# Fitting a minibinder to holo-[acyl-carrier-protein] synthase

This site on holo-[acyl-carrier-protein] synthase from Staphylococcus epidermidis poses a problem of mixed chemistry. Oily side chains lie close to acidic and basic ones, so a binder has to cover nonpolar surface without cutting charges off from both water and partners.

The target sequence is: MIYGIGIDLIEIERIKNLQNQTKFIERILTIEERDKLNQYTHEQRRLEFLAGRFTVKEAFSKALGTGLGKSVSFQDINCYNDALGKPCIDYPGFYTHVSITHTENYAMSQVILEKNE

The 70-residue minibinder starts as: SNMTEEEDRAQFLSRVDMYVAQPDILLIFADNMTKKQKKLIFKIYRKRLLELGGTEEEAEEIRRKLKGLN

Predicted starting complex, target first:
């Protein structure tokens, strides 16, 4: 049974134009996600990855719906890629379905939470 | 343009619950905002903070931090 759905969209330029992008990275990304970010050398790909991880965690928070301030922080959500390159989030009590896409100018993510019942 | 400014307001509104929960993220994005933009987003933020059970003291702390940016 679908518990919730969340979607989020951001202009990549809003992240590109941050005065303190390092502070944003440290606040939004887990250590594992920062290690992945650091494997990219091209700025546009780094921005796409960073924007994708921001929007997927926003979408996750929206899909969860209740207790946003108490339920989840960005550091509590680790988004990784499986062996096929598919983005995944593991969260207790849910089957979590994730899709991340971007254009040159936008990143968008969708999350569907299904209860484990 | 005017549509871009309205889209920025709409995106702030769509995220306001996250900003209330994690106000340091709001401050990161607000560092590039004008004083007029910060005043507008603070009105929205304060209203939502209070609706979610926050206090005027908590709102005032964020107002001070927003004024200290740039």
């Amino acid at each position: 049974m679908i518990y919730g759905i969340g979607i989020d969209l951001i202009e990549i330029e809003r992240i590109k134009n941050l005065q303190n992008q390092t502070k944003f990275i440290e606040r939004i990304l887990t250590i594992e996600e920062r290690d992945k970010l650091n494997q990219y050398t091209h700025e546009q790909r780094r921005l796409e990855f960073l924007a994708g991880r921001f929007t997927v965690k926003e979408a996750f928070s929206k899909a969860l719906g209740t207790g946003l301030g108490k339920s989840v922080s960005f550091q509590d959500i680790n988004c990784y890629n499986d062996a096929l390159g598919k983005p995944c989030i593991d969260y207790p009590g849910f089957y979590t379905h994730v899709s991340i896409t971007h254009t040159e100018n936008y990143a968008m993510s969708q999350v569907i939470l299904e209860k484990n019942e | 343009s005017n549509m871009t400014e309205e889209e920025d307001r709409a995106q702030f509104l769509s995220r306001v619950d996250m900003y209330v929960a994690q106000p340091d993220i709001l401050l990161i994005f607000a560092d590039n905002m004008t004083k007029k933009q910060k005043k507008l987003i603070f009105k929205i933020y304060r209203k939502r903070l209070l609706e979610l059970g926050g206090t005027e003291e908590e709102a005032e702390e964020i107002r001070r931090k927003l004024k200290g940016l740039n």

All structures and binding outcomes described here are computed predictions, with no measurement behind them. Each variant is made from the best design so far and compared with it, and changes carry forward only where stated.

## S14R and D24A

What happens when S14R adds a positive charge to binder helix 1 and D24A removes a negative one from helix 2? The variant underperforms in silico. Binder S14 only grazes target K62 beforehand, whereas binder D24 forms a salt bridge with target R27. The variant cannot be placed reliably, so its contacts are unknown. Alanine's inability to form that bridge is a plausible cause, though the new arginine may contribute.

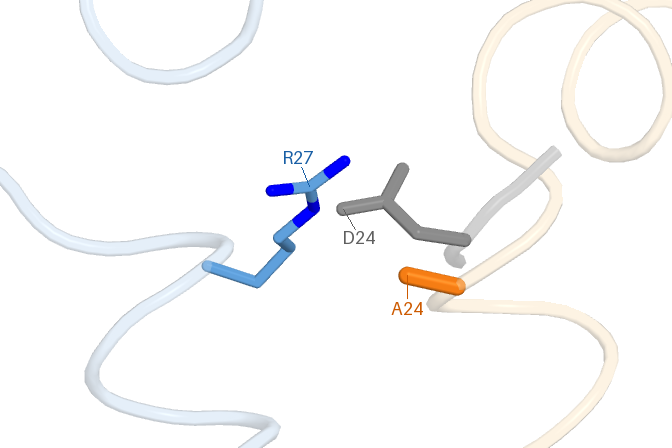
D24A is shown beside target R27, with the old side chain gray, the new one orange and the target blue. In every panel, a dashed line is a polar contact in that particular model; only those that persist from model to model count as bonds in the text.

## Q11E

How does Q11E, an acid in place of an amide in helix 1, fare? It outperforms the starting design in silico by a wide margin and carries forward. The glutamine hydrogen-bonds to target R14, and the glutamate rests against the same residue. Attraction between opposite charges may explain the gain, although this model shows no salt bridge between them.

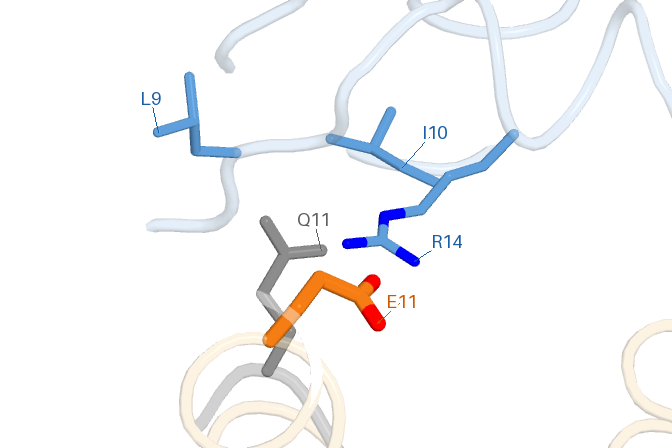
Q11E is shown with target L9, I10 and R14.

## S14A and N32D

What follows from S14A in helix 1 together with N32D in helix 2? The pair is computed to be strongly unfavorable. Binder S14 has a backbone hydrogen bond with target K62, while binder N32 bonds to the backbone of target N17 and leans on Q19. Both replacements make only glancing contact. Binder M3 also leaves target E11, and binder D8 loses its salt bridge with target R14. Aspartate lacks asparagine's hydrogen-bond donor, which may matter, but either change could be responsible.

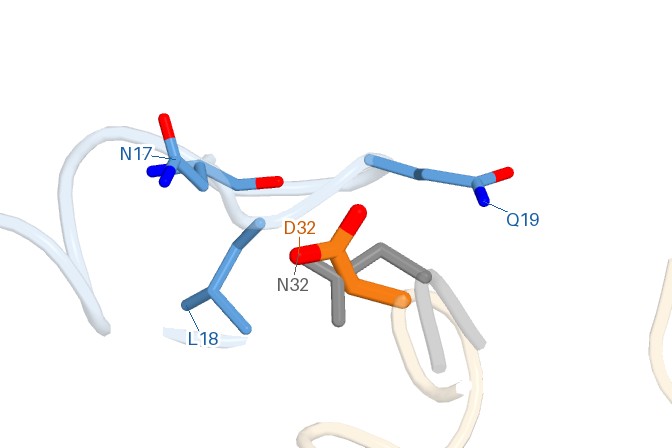
N32D is shown with target N17, L18 and Q19.

## I25V and F29M

How does helix 2 take the smaller side chains of I25V and F29M? The variant performs about the same in silico, and neither change is kept. Valine retains the isoleucine's contacts with target R27 and F74. Methionine keeps target F24 and reaches R14, but gives up I10, L18 and F54. Meanwhile, binder D31 gains contact with target L18 and hydrogen bonds to the backbone of Q19 and N20, perhaps offsetting the loss.

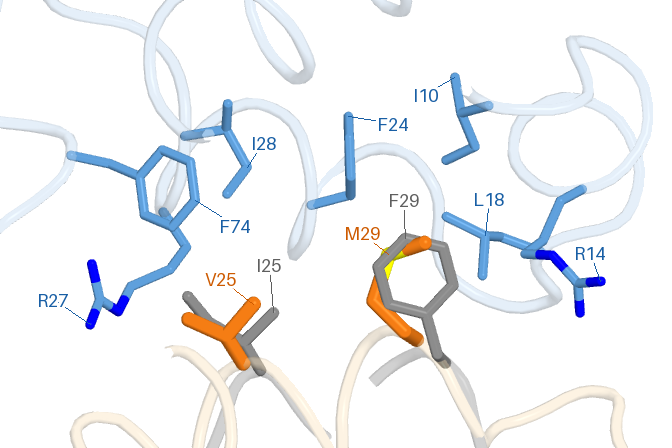
I25V and F29M are shown among target I10, R14, L18, F24, R27 and F74.

## N32Y and L52Y

What do the tyrosines of N32Y in helix 2 and L52Y in helix 3 bring? Together they are computed to be unfavorable. Binder Y32 lies against target R14, N17 and L18, replacing asparagine's hydrogen bond to the N17 backbone and its contact with Q19. Binder Y52 reaches target L68, where leucine has no lasting partner. The added surface may not repay the lost hydrogen bond, though the two effects cannot be separated.

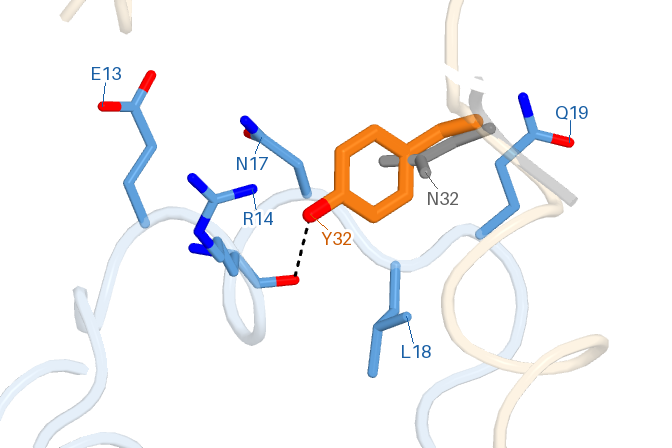
N32Y is shown with target R14, N17, L18 and Q19.

## D24S and N32S

What if D24S and N32S put serine at two polar positions in helix 2? The variant underperforms badly in silico. At binder position 24, the salt bridge to target R27 becomes a hydrogen bond. At position 32, serine touches target L18 instead of bonding to the N17 backbone. Serine is probably too short, and at position 24 also lacks the charge, to reproduce the original interactions.

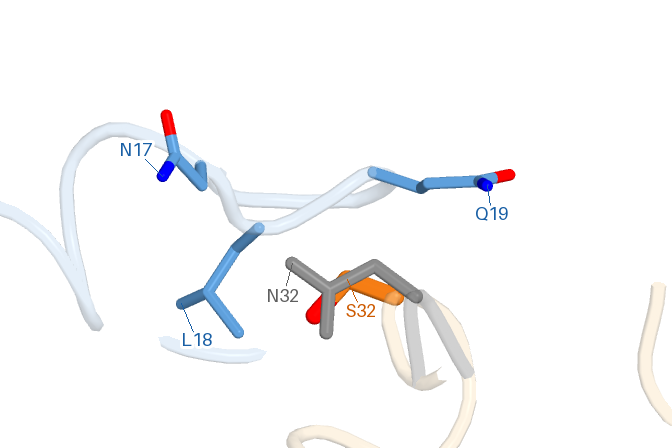
N32S is shown beside target N17, L18 and Q19.

## M3F and R15H

What comes of M3F in the opening loop and R15H in helix 1? This variant outperforms the best design so far in silico, and both changes carry forward. Phenylalanine keeps methionine's contacts with target E11 and R14 and adds E13. Binder R15 forms a salt bridge with target D8, bonds to the L9 backbone and touches F54. Histidine instead hydrogen-bonds to target D8 and nestles against it, I10, F54 and E58. A compact polar ring may suit this mixed surface, but the credit could belong to either change.

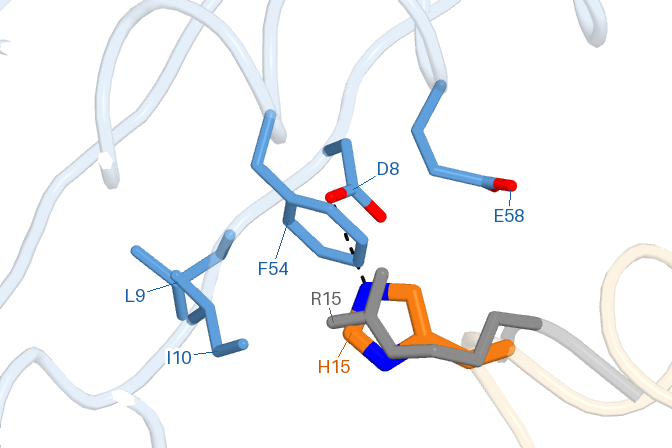
R15H is shown with target D8, L9, I10, F54 and E58.

## I25V and F29Y

How does I25V fare when its partner in helix 2 is F29Y? The combination is computed to be highly unfavorable. Valine still meets target R27 and F74 and adds target I28. Tyrosine, however, touches only target R14, abandoning I10, L18, F24 and F54, and binder M18 also loses target F54. Since I25V is tolerated alongside F29M, suspicion falls on the tyrosine, whose hydroxyl would be costly to bury in an oily patch.

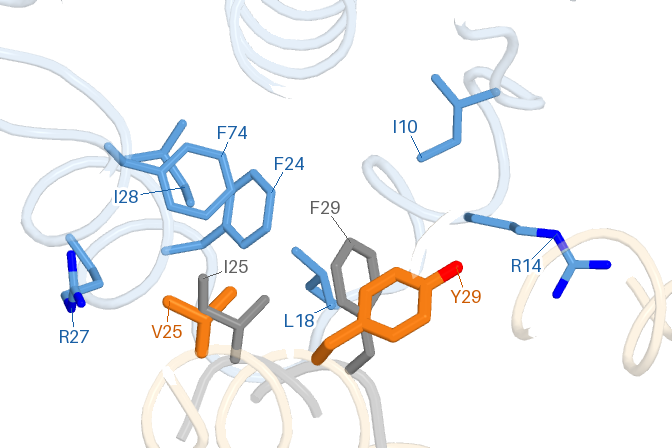
I25V and F29Y are shown among target I10, R14, L18, F24, R27, I28 and F74.

## A21R and D24S

What is the effect of A21R in helix 1 combined with D24S in helix 2? The variant underperforms sharply in silico. Beforehand, binder A21 just brushes target L68 and S71, and binder D24 pairs with target R27. Afterward, no dependable binding arrangement emerges. Removing the acid is again a plausible cause, although a bulky arginine could also interfere.

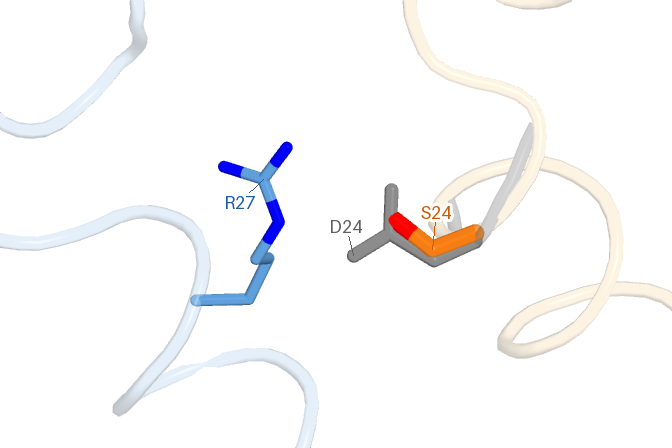
D24S is shown near target R27, with the variant laid onto the earlier design's pose.

## E11Y and Q22N

Where do E11Y in helix 1 and Q22N in the following loop lead? They are computed to be favorable, and both carry forward. Binder E11, by now modelled in a salt bridge with target R14, gives way to a ring lying against target I10 and R14. Binder N22 keeps glutamine's hydrogen bond to target R27 but drops F74. Elsewhere, binder F29 gains target I15, while binder H15 loses target I10 and binder I28 loses target R27. These trades do not single out a cause.

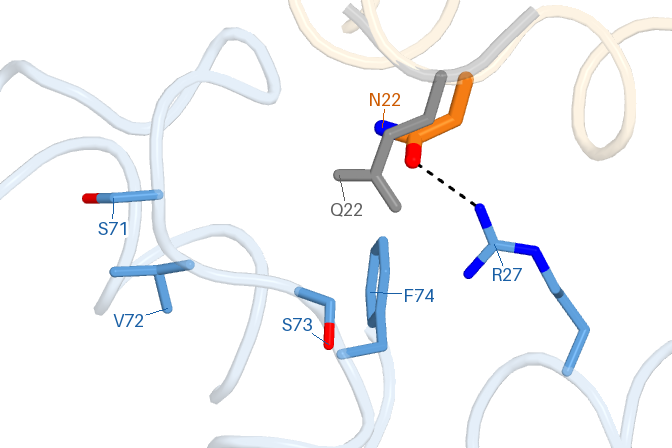
Q22N is shown with target R27, S71, V72, S73 and F74.

## I25E

What does I25E do by placing an acid in helix 2, near target R27? It is computed to be strongly unfavorable. The isoleucine sits against target R27 and F74, whereas the glutamate variant has no trustworthy placement. Despite the nearby positive charge, this position seems to need a nonpolar side chain, consistent with the earlier tolerance of valine.

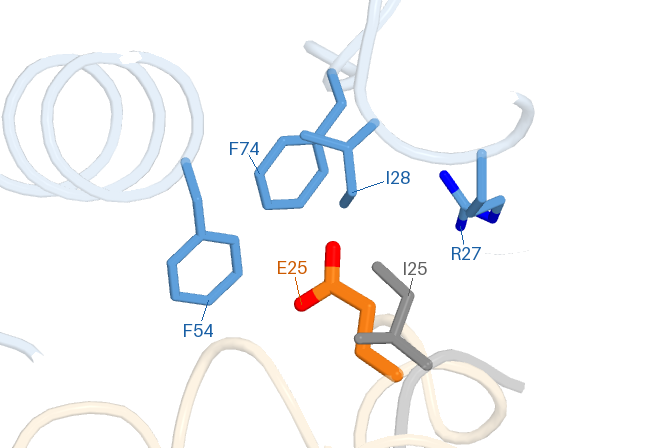
I25E is superimposed on the earlier design's pose, with target R27, I28, F54 and F74.

## Y11N

What happens when Y11N swaps the ring in helix 1 for a small amide? The change is computed to be roughly neutral, so tyrosine stays. Asparagine keeps the contact with target R14 and loses that with I10. The ring thus appears dispensable, which cautions against crediting tyrosine alone for the gain from E11Y and Q22N.

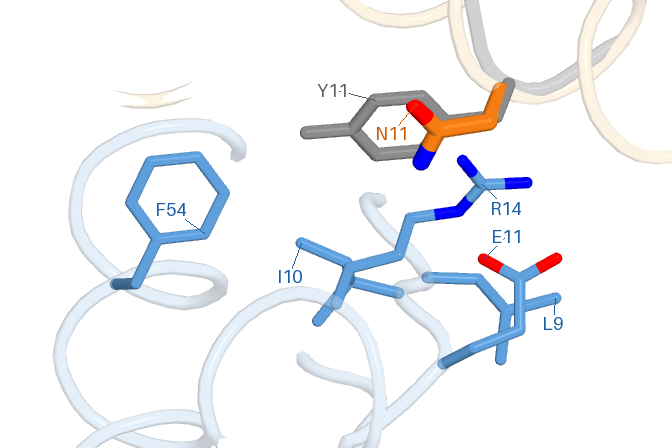
Y11N is shown with target L9, I10, E11, R14 and F54.

## S14D and L52I

How does the design respond to S14D in helix 1 and L52I in helix 3? It stays about level in silico, and neither change is adopted. Aspartate preserves serine's backbone hydrogen bond with target K62 and adds a salt bridge to it, but also approaches the negative target D8. Attraction and repulsion may cancel. Binder F29 loses target I15, and neither side chain at binder position 52 engages the target consistently.

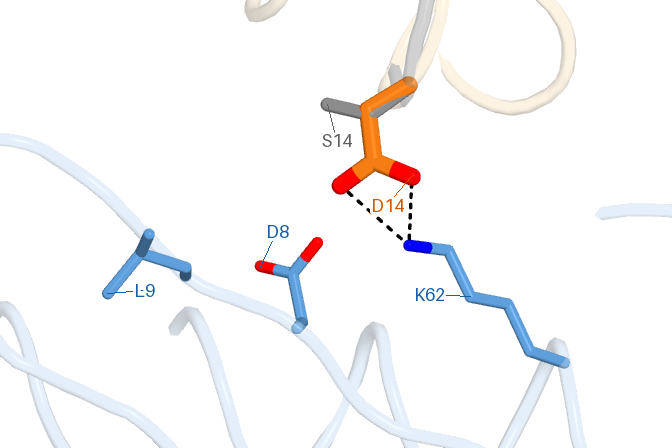
S14D is shown with target D8, L9 and K62.

## H15K and M18I

What results from H15K and M18I, a turn apart in helix 1? The variant underperforms heavily in silico. Lysine forms salt bridges with target D8 and E58 and bonds to the L9 backbone, but lacks histidine's contact with F54. Isoleucine keeps target E58 while losing methionine's contacts with F54 and F74. Binder I25 gains target I28. New charge pairs apparently fail to make up for uncovering the target's aromatic rings, though neither change is tested alone.

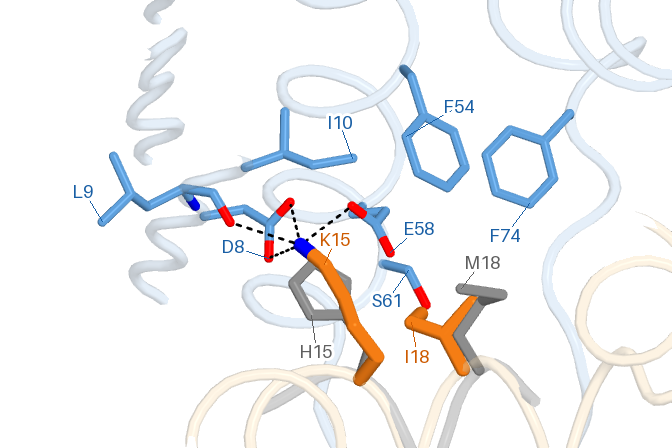
H15K and M18I are shown with target D8, L9, F54, E58 and F74.

## F29L and D31Y

What if helix 2 loses one ring and gains another through F29L and D31Y? The pair is computed to be very unfavorable. Leucine holds target L18 and F24 but misses I10, R14, I15 and F54, all of which phenylalanine reaches. Tyrosine touches target Q19 just as aspartate does, and binder N32 shifts its packing from target N17 to L18. Poorer filling of the nonpolar patch may contribute, but the tolerated F29M variant also sheds contacts there, so D31Y cannot be cleared.

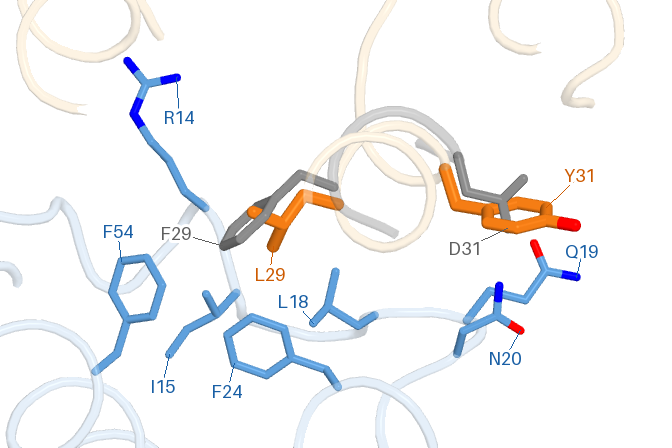
F29L and D31Y are shown with target R14, I15, L18, Q19, F24 and F54.

## I25Y and I28W

How do the larger side chains of I25Y and I28W fare in helix 2? They underperform in silico by a large margin. Binder position 25 keeps target R27 but trades F74 for target F24 and I28. Binder position 28 keeps target K23 but trades L18 and F24 for N20. Although binder E7 gains a backbone hydrogen bond with target R14, binder F29 loses target I15 and F54, and binder D24 no longer rests against target R27. The extra bulk probably displaces its neighbors.

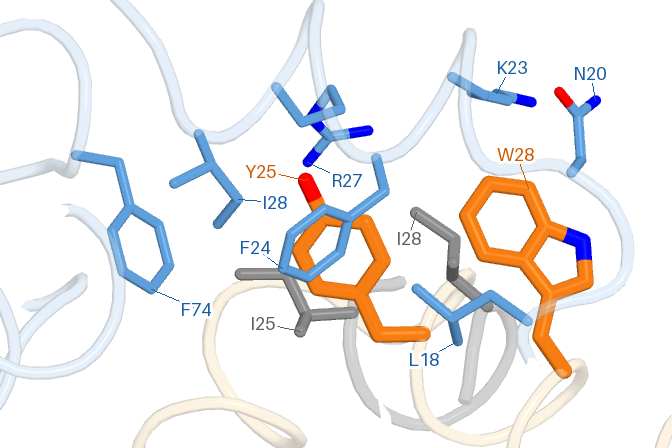
I25Y and I28W are shown among target L18, N20, K23, F24, R27, I28 and F74.

## D24K

What does reversing a charge in helix 2 with D24K do? The change is computed to be strongly unfavorable. Lysine still touches target R27, but like charges now meet in place of a salt bridge. Binder I28 gains contact with that arginine, while binder N22 loses its hydrogen bond to it, and binder M18 and F29 lose target F54 and I15, respectively. This lone change suggests that charge pairing here helps seat the wider interface.

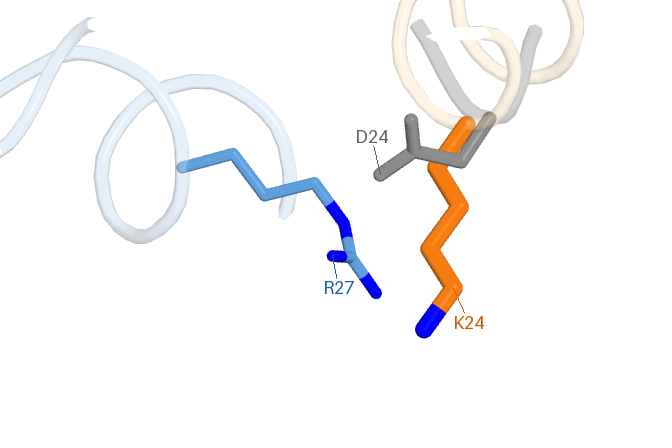
D24K is shown beside target R27.

## F3N and M18Y

What follows from F3N in the opening loop and M18Y in helix 1? The variant greatly underperforms in silico. Phenylalanine covers target E11, E13 and R14, whereas asparagine only skims E11 and R14. Tyrosine retains methionine's contacts with target E58 and F74 but loses F54. Binder S14 also loses its backbone hydrogen bond with target K62, and binder H15 its packing against target D8. A looser fit at either changed position could account for the result.

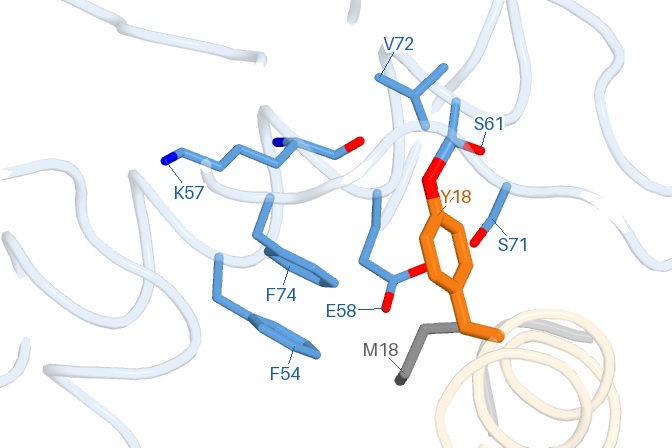
M18Y is shown with target F54, E58, F74 and their neighbors.

## The resulting design

The best design overall carries M3F, Q11Y (by way of Q11E), R15H and Q22N. It far outperforms the starting design in silico, and its interface is predicted with confidence.

Its sequence is: SNFTEEEDRAYFLSHVDMYVANPDILLIFADNMTKKQKKLIFKIYRKRLLELGGTEEEAEEIRRKLKGLN

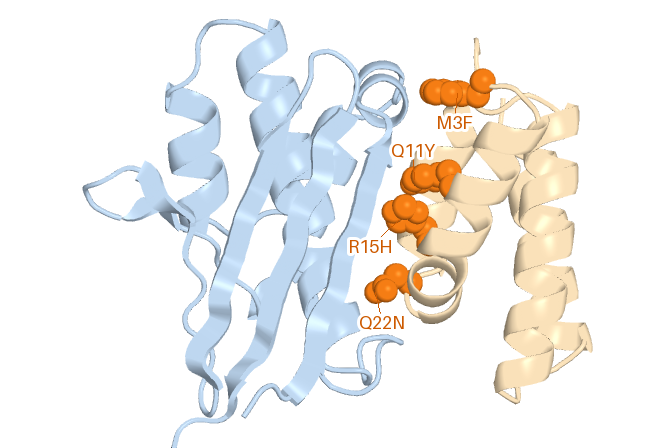
The whole final complex is shown with the target pale blue, the binder pale orange and the side chains that differ from the start as orange spheres.

## What this target wants from a binder

The predictions favor a closely fitted nonpolar center. Binder M18 covers target F54 and F74, binder I25 meets target R27 and F74, and binder I28 lies on target L18, K23 and F24. Binder F29 spans the patch formed by target I10, I15, L18, F24 and F54.

Around that center, they favor specific polar partners: an acid at binder position 24 and an amide at 22 for target R27, an acid at binder position 8 for target R14, and asparagine at binder position 32 for the target N17 backbone. Binder F3 and H15 are favored as a pair, the first over target E11, E13 and R14 and the second beside target D8, F54 and E58. Binder position 11, next to target R14, allows several solutions: glutamate is much preferred to glutamine, and in a later design tyrosine and asparagine do about equally well.

The clearest things to avoid are a positive charge at binder position 24 and an acid at 25. Paired changes also argue, less directly, against large rings at 25 and 28, tyrosine or leucine at 29, and replacing binder M18, D24 or N32. Extra salt bridges do not guarantee better predicted binding, and the favored designs keep the target's nonpolar surface covered.